The site on holo-[acyl-carrier-protein] synthase from Mollicutes poses a mixed chemical problem. Its strands offer hydrophobic side chains interspersed with serines, while an adjoining loop carries a glutamate, a lysine and an arginine in a row. A binder has to cover the first surface and accommodate the charges of the second. All structures and binding effects described here are computed, and none is measured.

The target sequence: MSNVGIDIIEIKRIKLSDKFINKILHEDEIQIIKTFNSTKRKKEFLAGRWAAKESIQKIFDEKISMSKINIGYKNEKPTIFNVELRNVSLSISHEKRYCVAVAIVSNQSGG

The starting design, a 75-residue minibinder: NPEEEAEEKIEEIEERLAEEIAELIRELFREVEESGGSIELIFRAAAKFMRKAAKAMRKPNDEVDEVEEELAAAQ

A model of the two together, with the target as the first chain:
Amino acid sequence: MSNVGIDIIEIKRIKLSDKFINKILHEDEIQIIKTFNSTKRKKEFLAGRWAAKESIQKIFDEKISMSKINIGYKNEKPTIFNVELRNVSLSISHEKRYCVAVAIVSNQSGG
Amino acid sequence: NPEEEAEEKIEEIEERLAEEIAELIRELFREVEESGGSIELIFRAAAKFMRKAAKAMRKPNDEVDEVEEELAAAQ
């Protein structure tokens, strides 16, 4: 178990197959990606979610199914809605071809 | 052939980026370890990592653009 998880995703690796989307995205996130009109925006969204969920996975010894992690928006920022992950803070950054995410656990937040 | 040469150059660029990011990750974990569990210090270390990682990604993006432009000009 670690206090910090990090991941970097190359956006061109993203494939928008239904199988991959269903493996990575929560059903609420699937509703979000469906609202985008361009392949580019869909790939950026999925890359960000994949990087974020990989970062979260690196914190915990027991793996959490990525499709069960629900990242929505709060004050226009990506926010984890899962109650069991309320001590996890998330940051995602896109730079053209690459996306990086960091997840931080606050052990002192108390739960 | 020019396509294969471009692919090799891009692989080299991305390998250098991967090494730079690995170094930034090692720096981040060292700072987290030194923090003694301080939440404020951990957030500061993570914010520094994200800023440096974003900066590190810009140069490879420019270099890959240049390789792709050279390949397109050779067509």

The binder's first helix lies over target Val4, Ile6, Ile8 and Tyr98. Its second crosses the strands and reaches the loop of target Glu95, Lys96 and Arg97. Every mutation is in the binder and is made on the best design so far.

## Design 1: Asp65Asn

Introducing Asp65Asn is predicted to impair binding. Asp65 forms salt bridges with target Lys96 and Arg97, and with asparagine the complex has no reliable placement. The two side chains are nearly the same shape, so the lost charge is the likely cause.

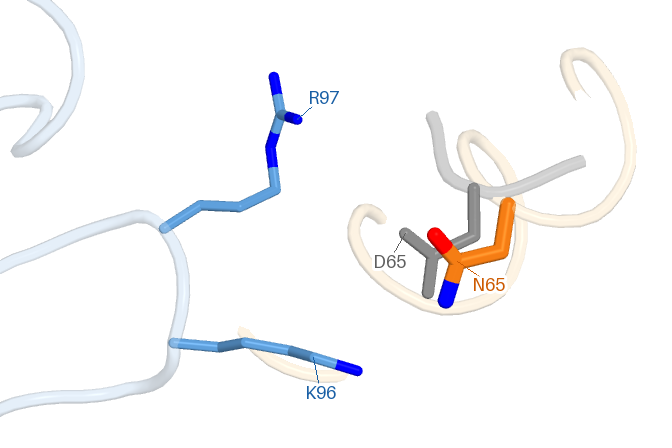
Asp65Asn beside target Lys96 and Arg97, with the old side chain gray, the new one orange and target residues blue. In every panel, a dashed line is a polar contact in that particular model; a bond that most other predictions lack is treated as absent in the text.

## Design 2: Asn61Met

The binder bearing Asn61Met underperforms the starting design in the prediction. Asn61 hydrogen-bonds to the target backbone at Glu95 and Arg97. A methionine side chain cannot replace those bonds, which may be why no convincing binding mode emerges.

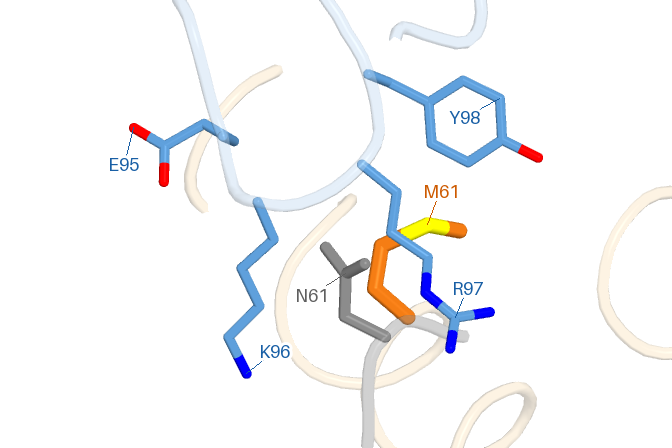
Asn61Met with target Glu95, Lys96, Arg97 and Tyr98.

## Design 3: Phe29Met

Phe29Met produces essentially no change in computed binding. Phe29 only grazes target Val4 and Ile6, and methionine grazes just Ile6, so little seems at stake. Elsewhere, binder Ile42 meets target Ile104 and Asn61 loses several hydrogen bonds. The starting design stays.

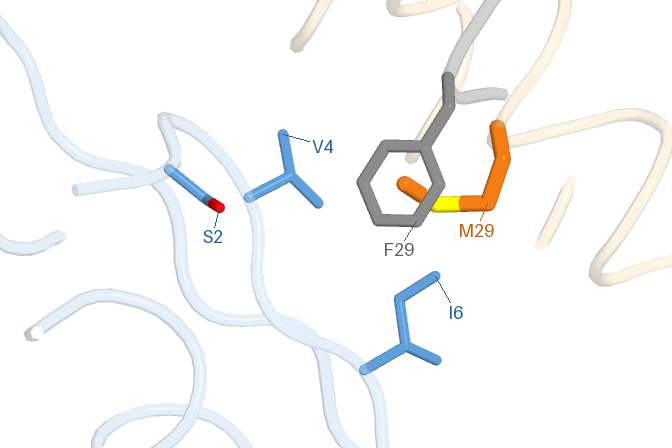
Phe29Met near target Ser2, Val4 and Ile6.

## Design 4: Ala54Tyr, Met57Gly, Asp65Gln

With Ala54Tyr, Met57Gly and Asp65Gln, predicted binding decreases, and the binder's position becomes uncertain. Glycine removes the side chain that lies against target Glu95, Tyr98 and Val100, glutamine removes the charge facing Lys96 and Arg97, and tyrosine adds bulk near Ser93. Any of them could be responsible.

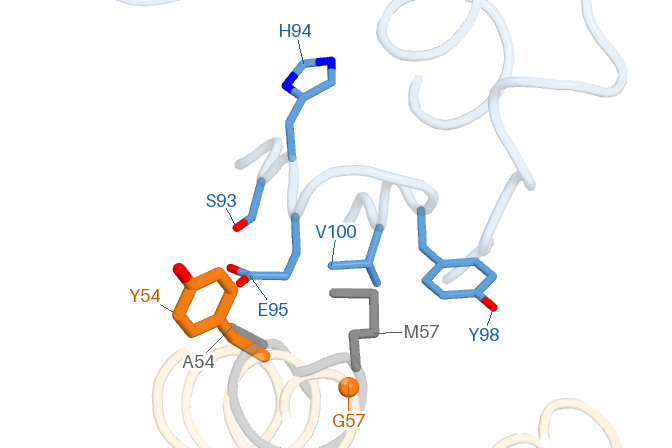
Met57Gly and Ala54Tyr laid onto the earlier pose, with target Ser93, His94, Glu95, Tyr98 and Val100.

## Design 5: Leu17Phe

The modelled effect of Leu17Phe is strongly favorable. Both residues rest on target Tyr98, but an aromatic ring plausibly gives the tyrosine a broader partner. Binder Pro60 now also reaches Tyr98, Met57 reaches target Cys99, and Glu14 pairs with target Lys12, although Asn61 gives up some hydrogen bonds. This becomes the best design so far.

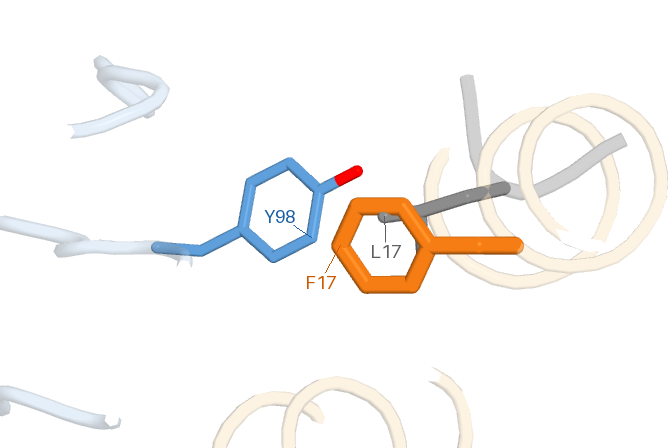
Leu17Phe against target Tyr98.

## Design 6: Glu14Asp, Val64Ala

Together, Glu14Asp and Val64Ala are predicted to impair binding severely, leaving no dependable model of the complex. Both shorten a contacting side chain: Glu14 pairs with target Lys12 while lying close to Glu10, and Val64 leans on target Arg97. Their contributions cannot be separated.

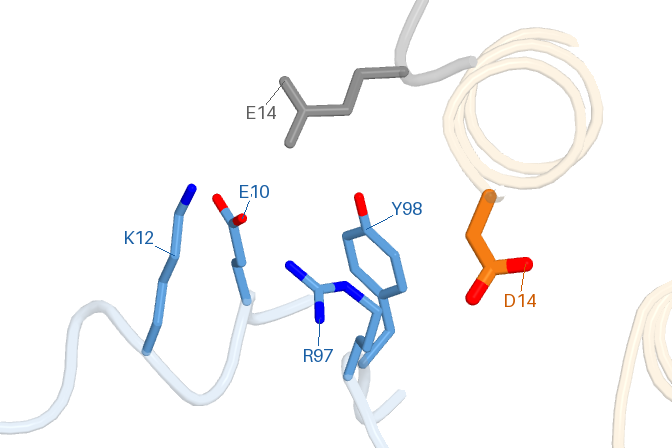
Glu14Asp laid onto the earlier pose, with target Glu10, Lys12, Arg97 and Tyr98.

## Design 7: Val64Asp

The Val64Asp binder is computed to fall far behind the best design so far. An acid beside target Arg97 looks attractive, yet the binder finds no well-defined position. Valine probably supplies a nonpolar surface for the arginine to lie on, which aspartate cannot.

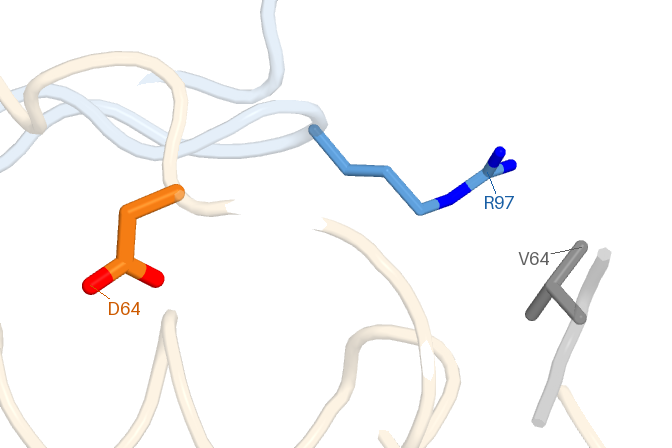
Val64Asp laid onto the earlier pose, beside target Arg97.

## Design 8: Phe29Gln, Ala54Ile, Met57Leu

Phe29Gln, Ala54Ile and Met57Leu produce a large loss in predicted binding. Ile54 gains packing against target Ser93 and Glu95, but Gln29 lets go of target Ile6, and Leu57 misses the Cys99 and Val100 that methionine reaches. Binder Met50 also loses target Ser91 and Ile92. Thinner coverage of the strands may outweigh the gain.

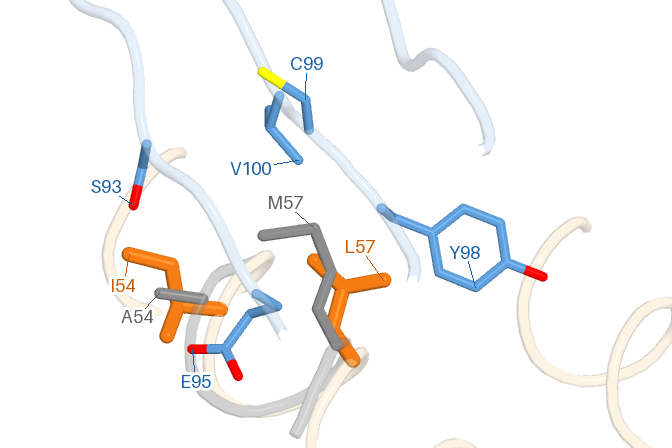
Met57Leu and Ala54Ile with target Ser93, Glu95, Tyr98, Cys99 and Val100.

## Design 9: Ala46Met

With Ala46Met, expected binding drops sharply, and no credible complex results. Ala46 sits directly against target Ile104. There may be room for little more than a methyl group, so that methionine would hold the helix off the strands.

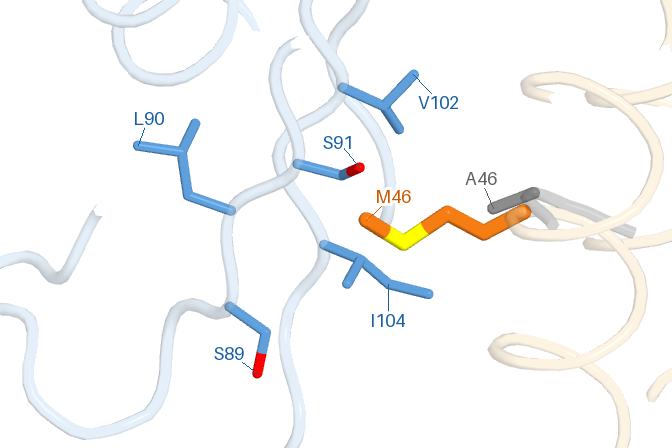
Ala46Met with target Ser89, Leu90, Ser91, Val102 and Ile104.

## Design 10: Phe29Leu, Val64Glu

The computed effect of Phe29Leu with Val64Glu is strongly unfavorable. Phe29 lies on target Ile6 and Val64 on Arg97, whereas the variant cannot be placed with confidence. A second acid at position 64 echoes design 7, though the leucine may share the blame.

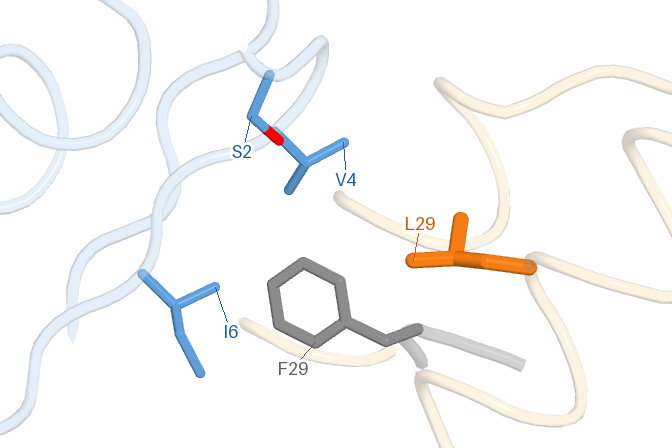
Phe29Leu laid onto the earlier pose, near target Ser2, Val4 and Ile6.

## Design 11: Ile25Glu, Val64Ile

Introduced together, Ile25Glu and Val64Ile improve predicted binding. Glu25 still contacts target Ile6, presumably through its methylenes, and Ile64 offers target Arg97 a slightly larger nonpolar surface. Binder Asp65 regains its salt bridge to Arg97, while Phe29 and Met50 pick up target Val4 and Ala101, respectively. Neither mutation can be credited alone, and both are carried forward.

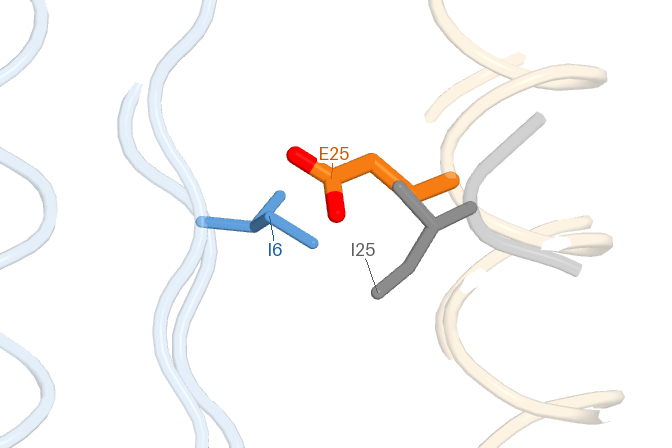
Ile25Glu against target Ile6.

## Design 12: Met57Leu

The binder bearing Met57Leu does much worse in the prediction than the best design so far. Leucine keeps target Glu95, Tyr98 and Val100 and loses only Cys99. That hardly explains so large an effect, though methionine's longer, unbranched chain may fit this spot better.

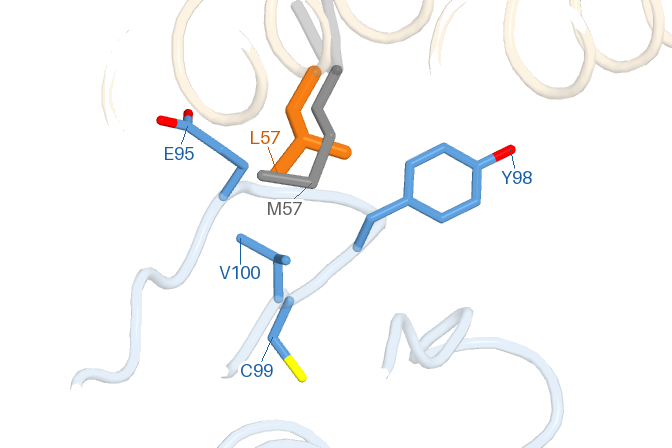
Met57Leu with target Glu95, Tyr98, Cys99 and Val100.

## Design 13: Asn61Asp

Asn61Asp produces a gain in modelled binding. Asparagine hydrogen-bonds to the backbone of target Arg97, while aspartate bonds to the backbone of both Lys96 and Arg97 and adds a salt bridge to the arginine. These gains apparently outweigh the nearby negative charge of target Glu95. Asp61 joins the best design so far.

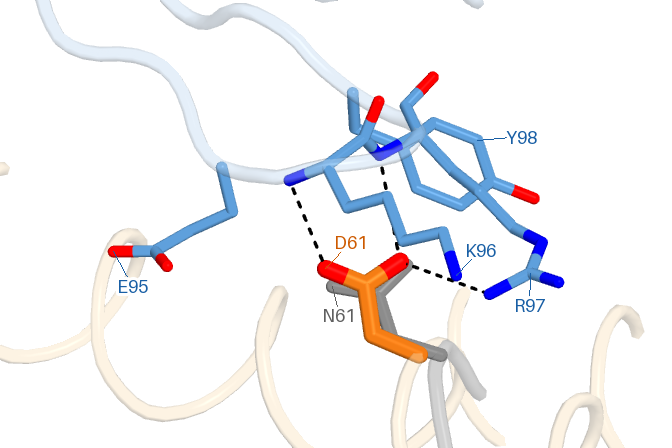
Asn61Asp with target Glu95, Lys96, Arg97 and Tyr98.

## Design 14: Met57His

With Met57His, predicted binding decreases steeply. Methionine here spans target His94, Glu95, Tyr98, Cys99 and Val100, whereas histidine contacts only Glu95, with which it forms a hydrogen bond. Binder Arg58 also loses its salt bridge to Glu95. One polar bond seems poor compensation for so much packing.

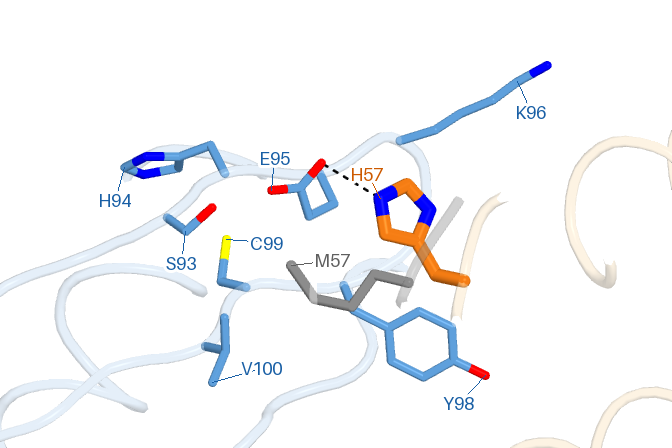
Met57His with target Ser93 through Lys96 and Tyr98 through Val100.

## Design 15: Phe17Thr

The expected effect of Phe17Thr is unfavorable. Threonine still touches target Tyr98, but binder Pro60 loses that residue and Met57 loses target Cys99. Both contacts arrived with Phe17, suggesting that its ring helps seat the second helix too.

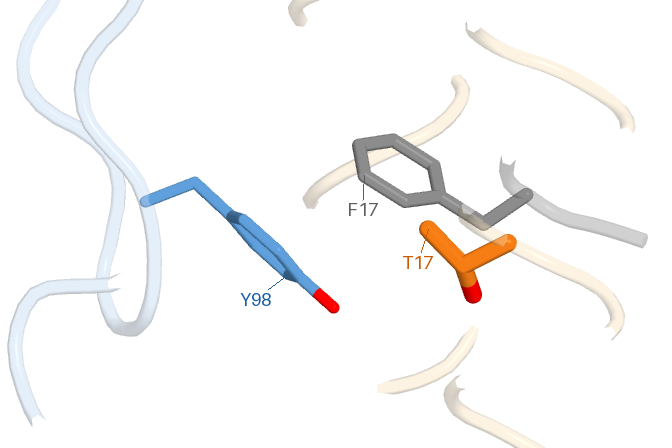
Phe17Thr against target Tyr98.

## Design 16: Glu14Lys, Ile21Met, Ile39Met

The combination of Glu14Lys, Ile21Met and Ile39Met is predicted to improve binding. Lys14 turns a like-charge encounter with target Glu10 into a salt bridge, while Met21 and Met39 keep the isoleucines' contacts with target Ile8 and Ser106, respectively. The charge reversal is the most obvious explanation, but it is not tested alone. All three are kept.

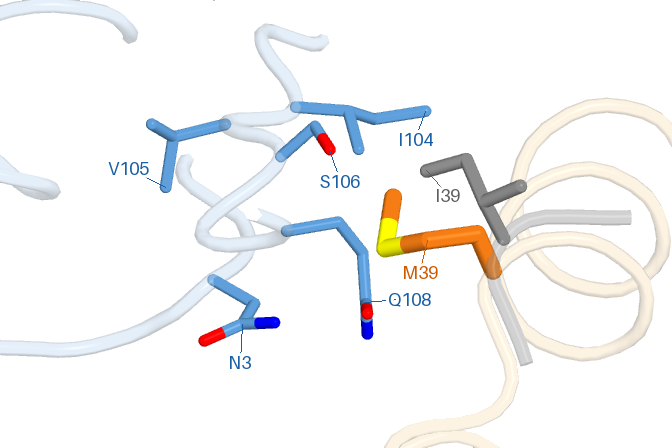
Ile39Met with target Asn3, Ile104, Val105, Ser106 and Gln108.

## Design 17: Met21Tyr, Phe43Tyr, Met50Tyr

The binder bearing Met21Tyr, Phe43Tyr and Met50Tyr underperforms the best design so far in the model. Tyr21 stays on target Ile8, and Tyr43 keeps Ile104 but loses Ser89. Tyr50 gains a hydrogen bond to the backbone of target Ile92 and loses Ala101. Added bulk or buried hydroxyls could be the cost, but no single tyrosine can be blamed.

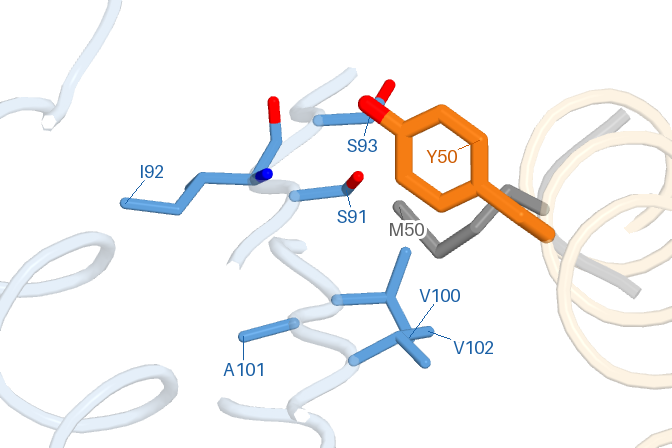
Met50Tyr with target Ser91 through Ser93 and Val100 through Val102.

## Design 18: Phe17Trp, Arg58Asp

Phe17Trp with Arg58Asp produces a large loss in computed binding. Tryptophan remains on target Tyr98, but Asp58 replaces a salt bridge to target Glu95 with like charges in close proximity, and binder Met57 loses target His94 and Cys99. Repulsion is a plausible cause, although the larger ring may contribute.

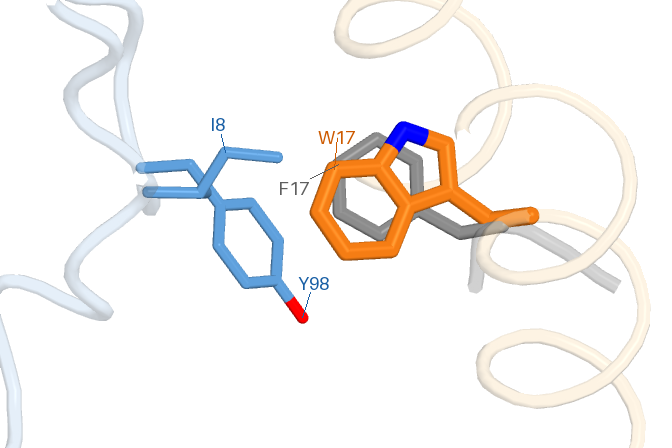
Phe17Trp with target Ile8 and Tyr98.

## What the target wants

The best overall is design 16, which carries Glu14Lys, Leu17Phe, Ile21Met, Ile25Glu, Ile39Met, Asn61Asp and Val64Ile. It has a confidently modelled interface and is predicted to bind far better than the starting design.

Its sequence: NPEEEAEEKIEEIKERFAEEMAELERELFREVEESGGSMELIFRAAAKFMRKAAKAMRKPDDEIDEVEEELAAAQ

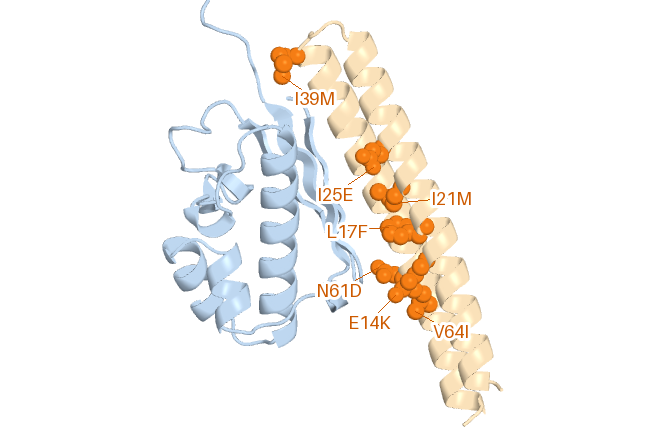
The final complex, with the target pale blue, the binder pale orange and side chains that differ from the start as orange spheres.

Over the strands, the predictions favor closely fitted, mostly nonpolar side chains on the binder: phenylalanine at 17 against target Tyr98, a small residue at 46 against Ile104, and methionine at 57 reaching Cys99 and Val100. Binder Phe43, Phe49 and Met50 cover much of the remaining surface, though none is varied alone.

Around the charged residues, they favor aspartates at binder positions 61 and 65 for target Lys96 and Arg97, with a branched hydrophobic residue at 64 supporting the arginine. Binder Lys14 and Arg58 complement target Glu10 and Glu95, although the evidence for both comes from combined mutations.

The predictions argue against extra bulk at 46, leucine or histidine at 57, threonine at 17, methionine at 61 and a neutral amide at 65. They also disfavor an acid at 64, even with target Arg97 alongside: a complementary charge appears to help only where it does not displace needed packing.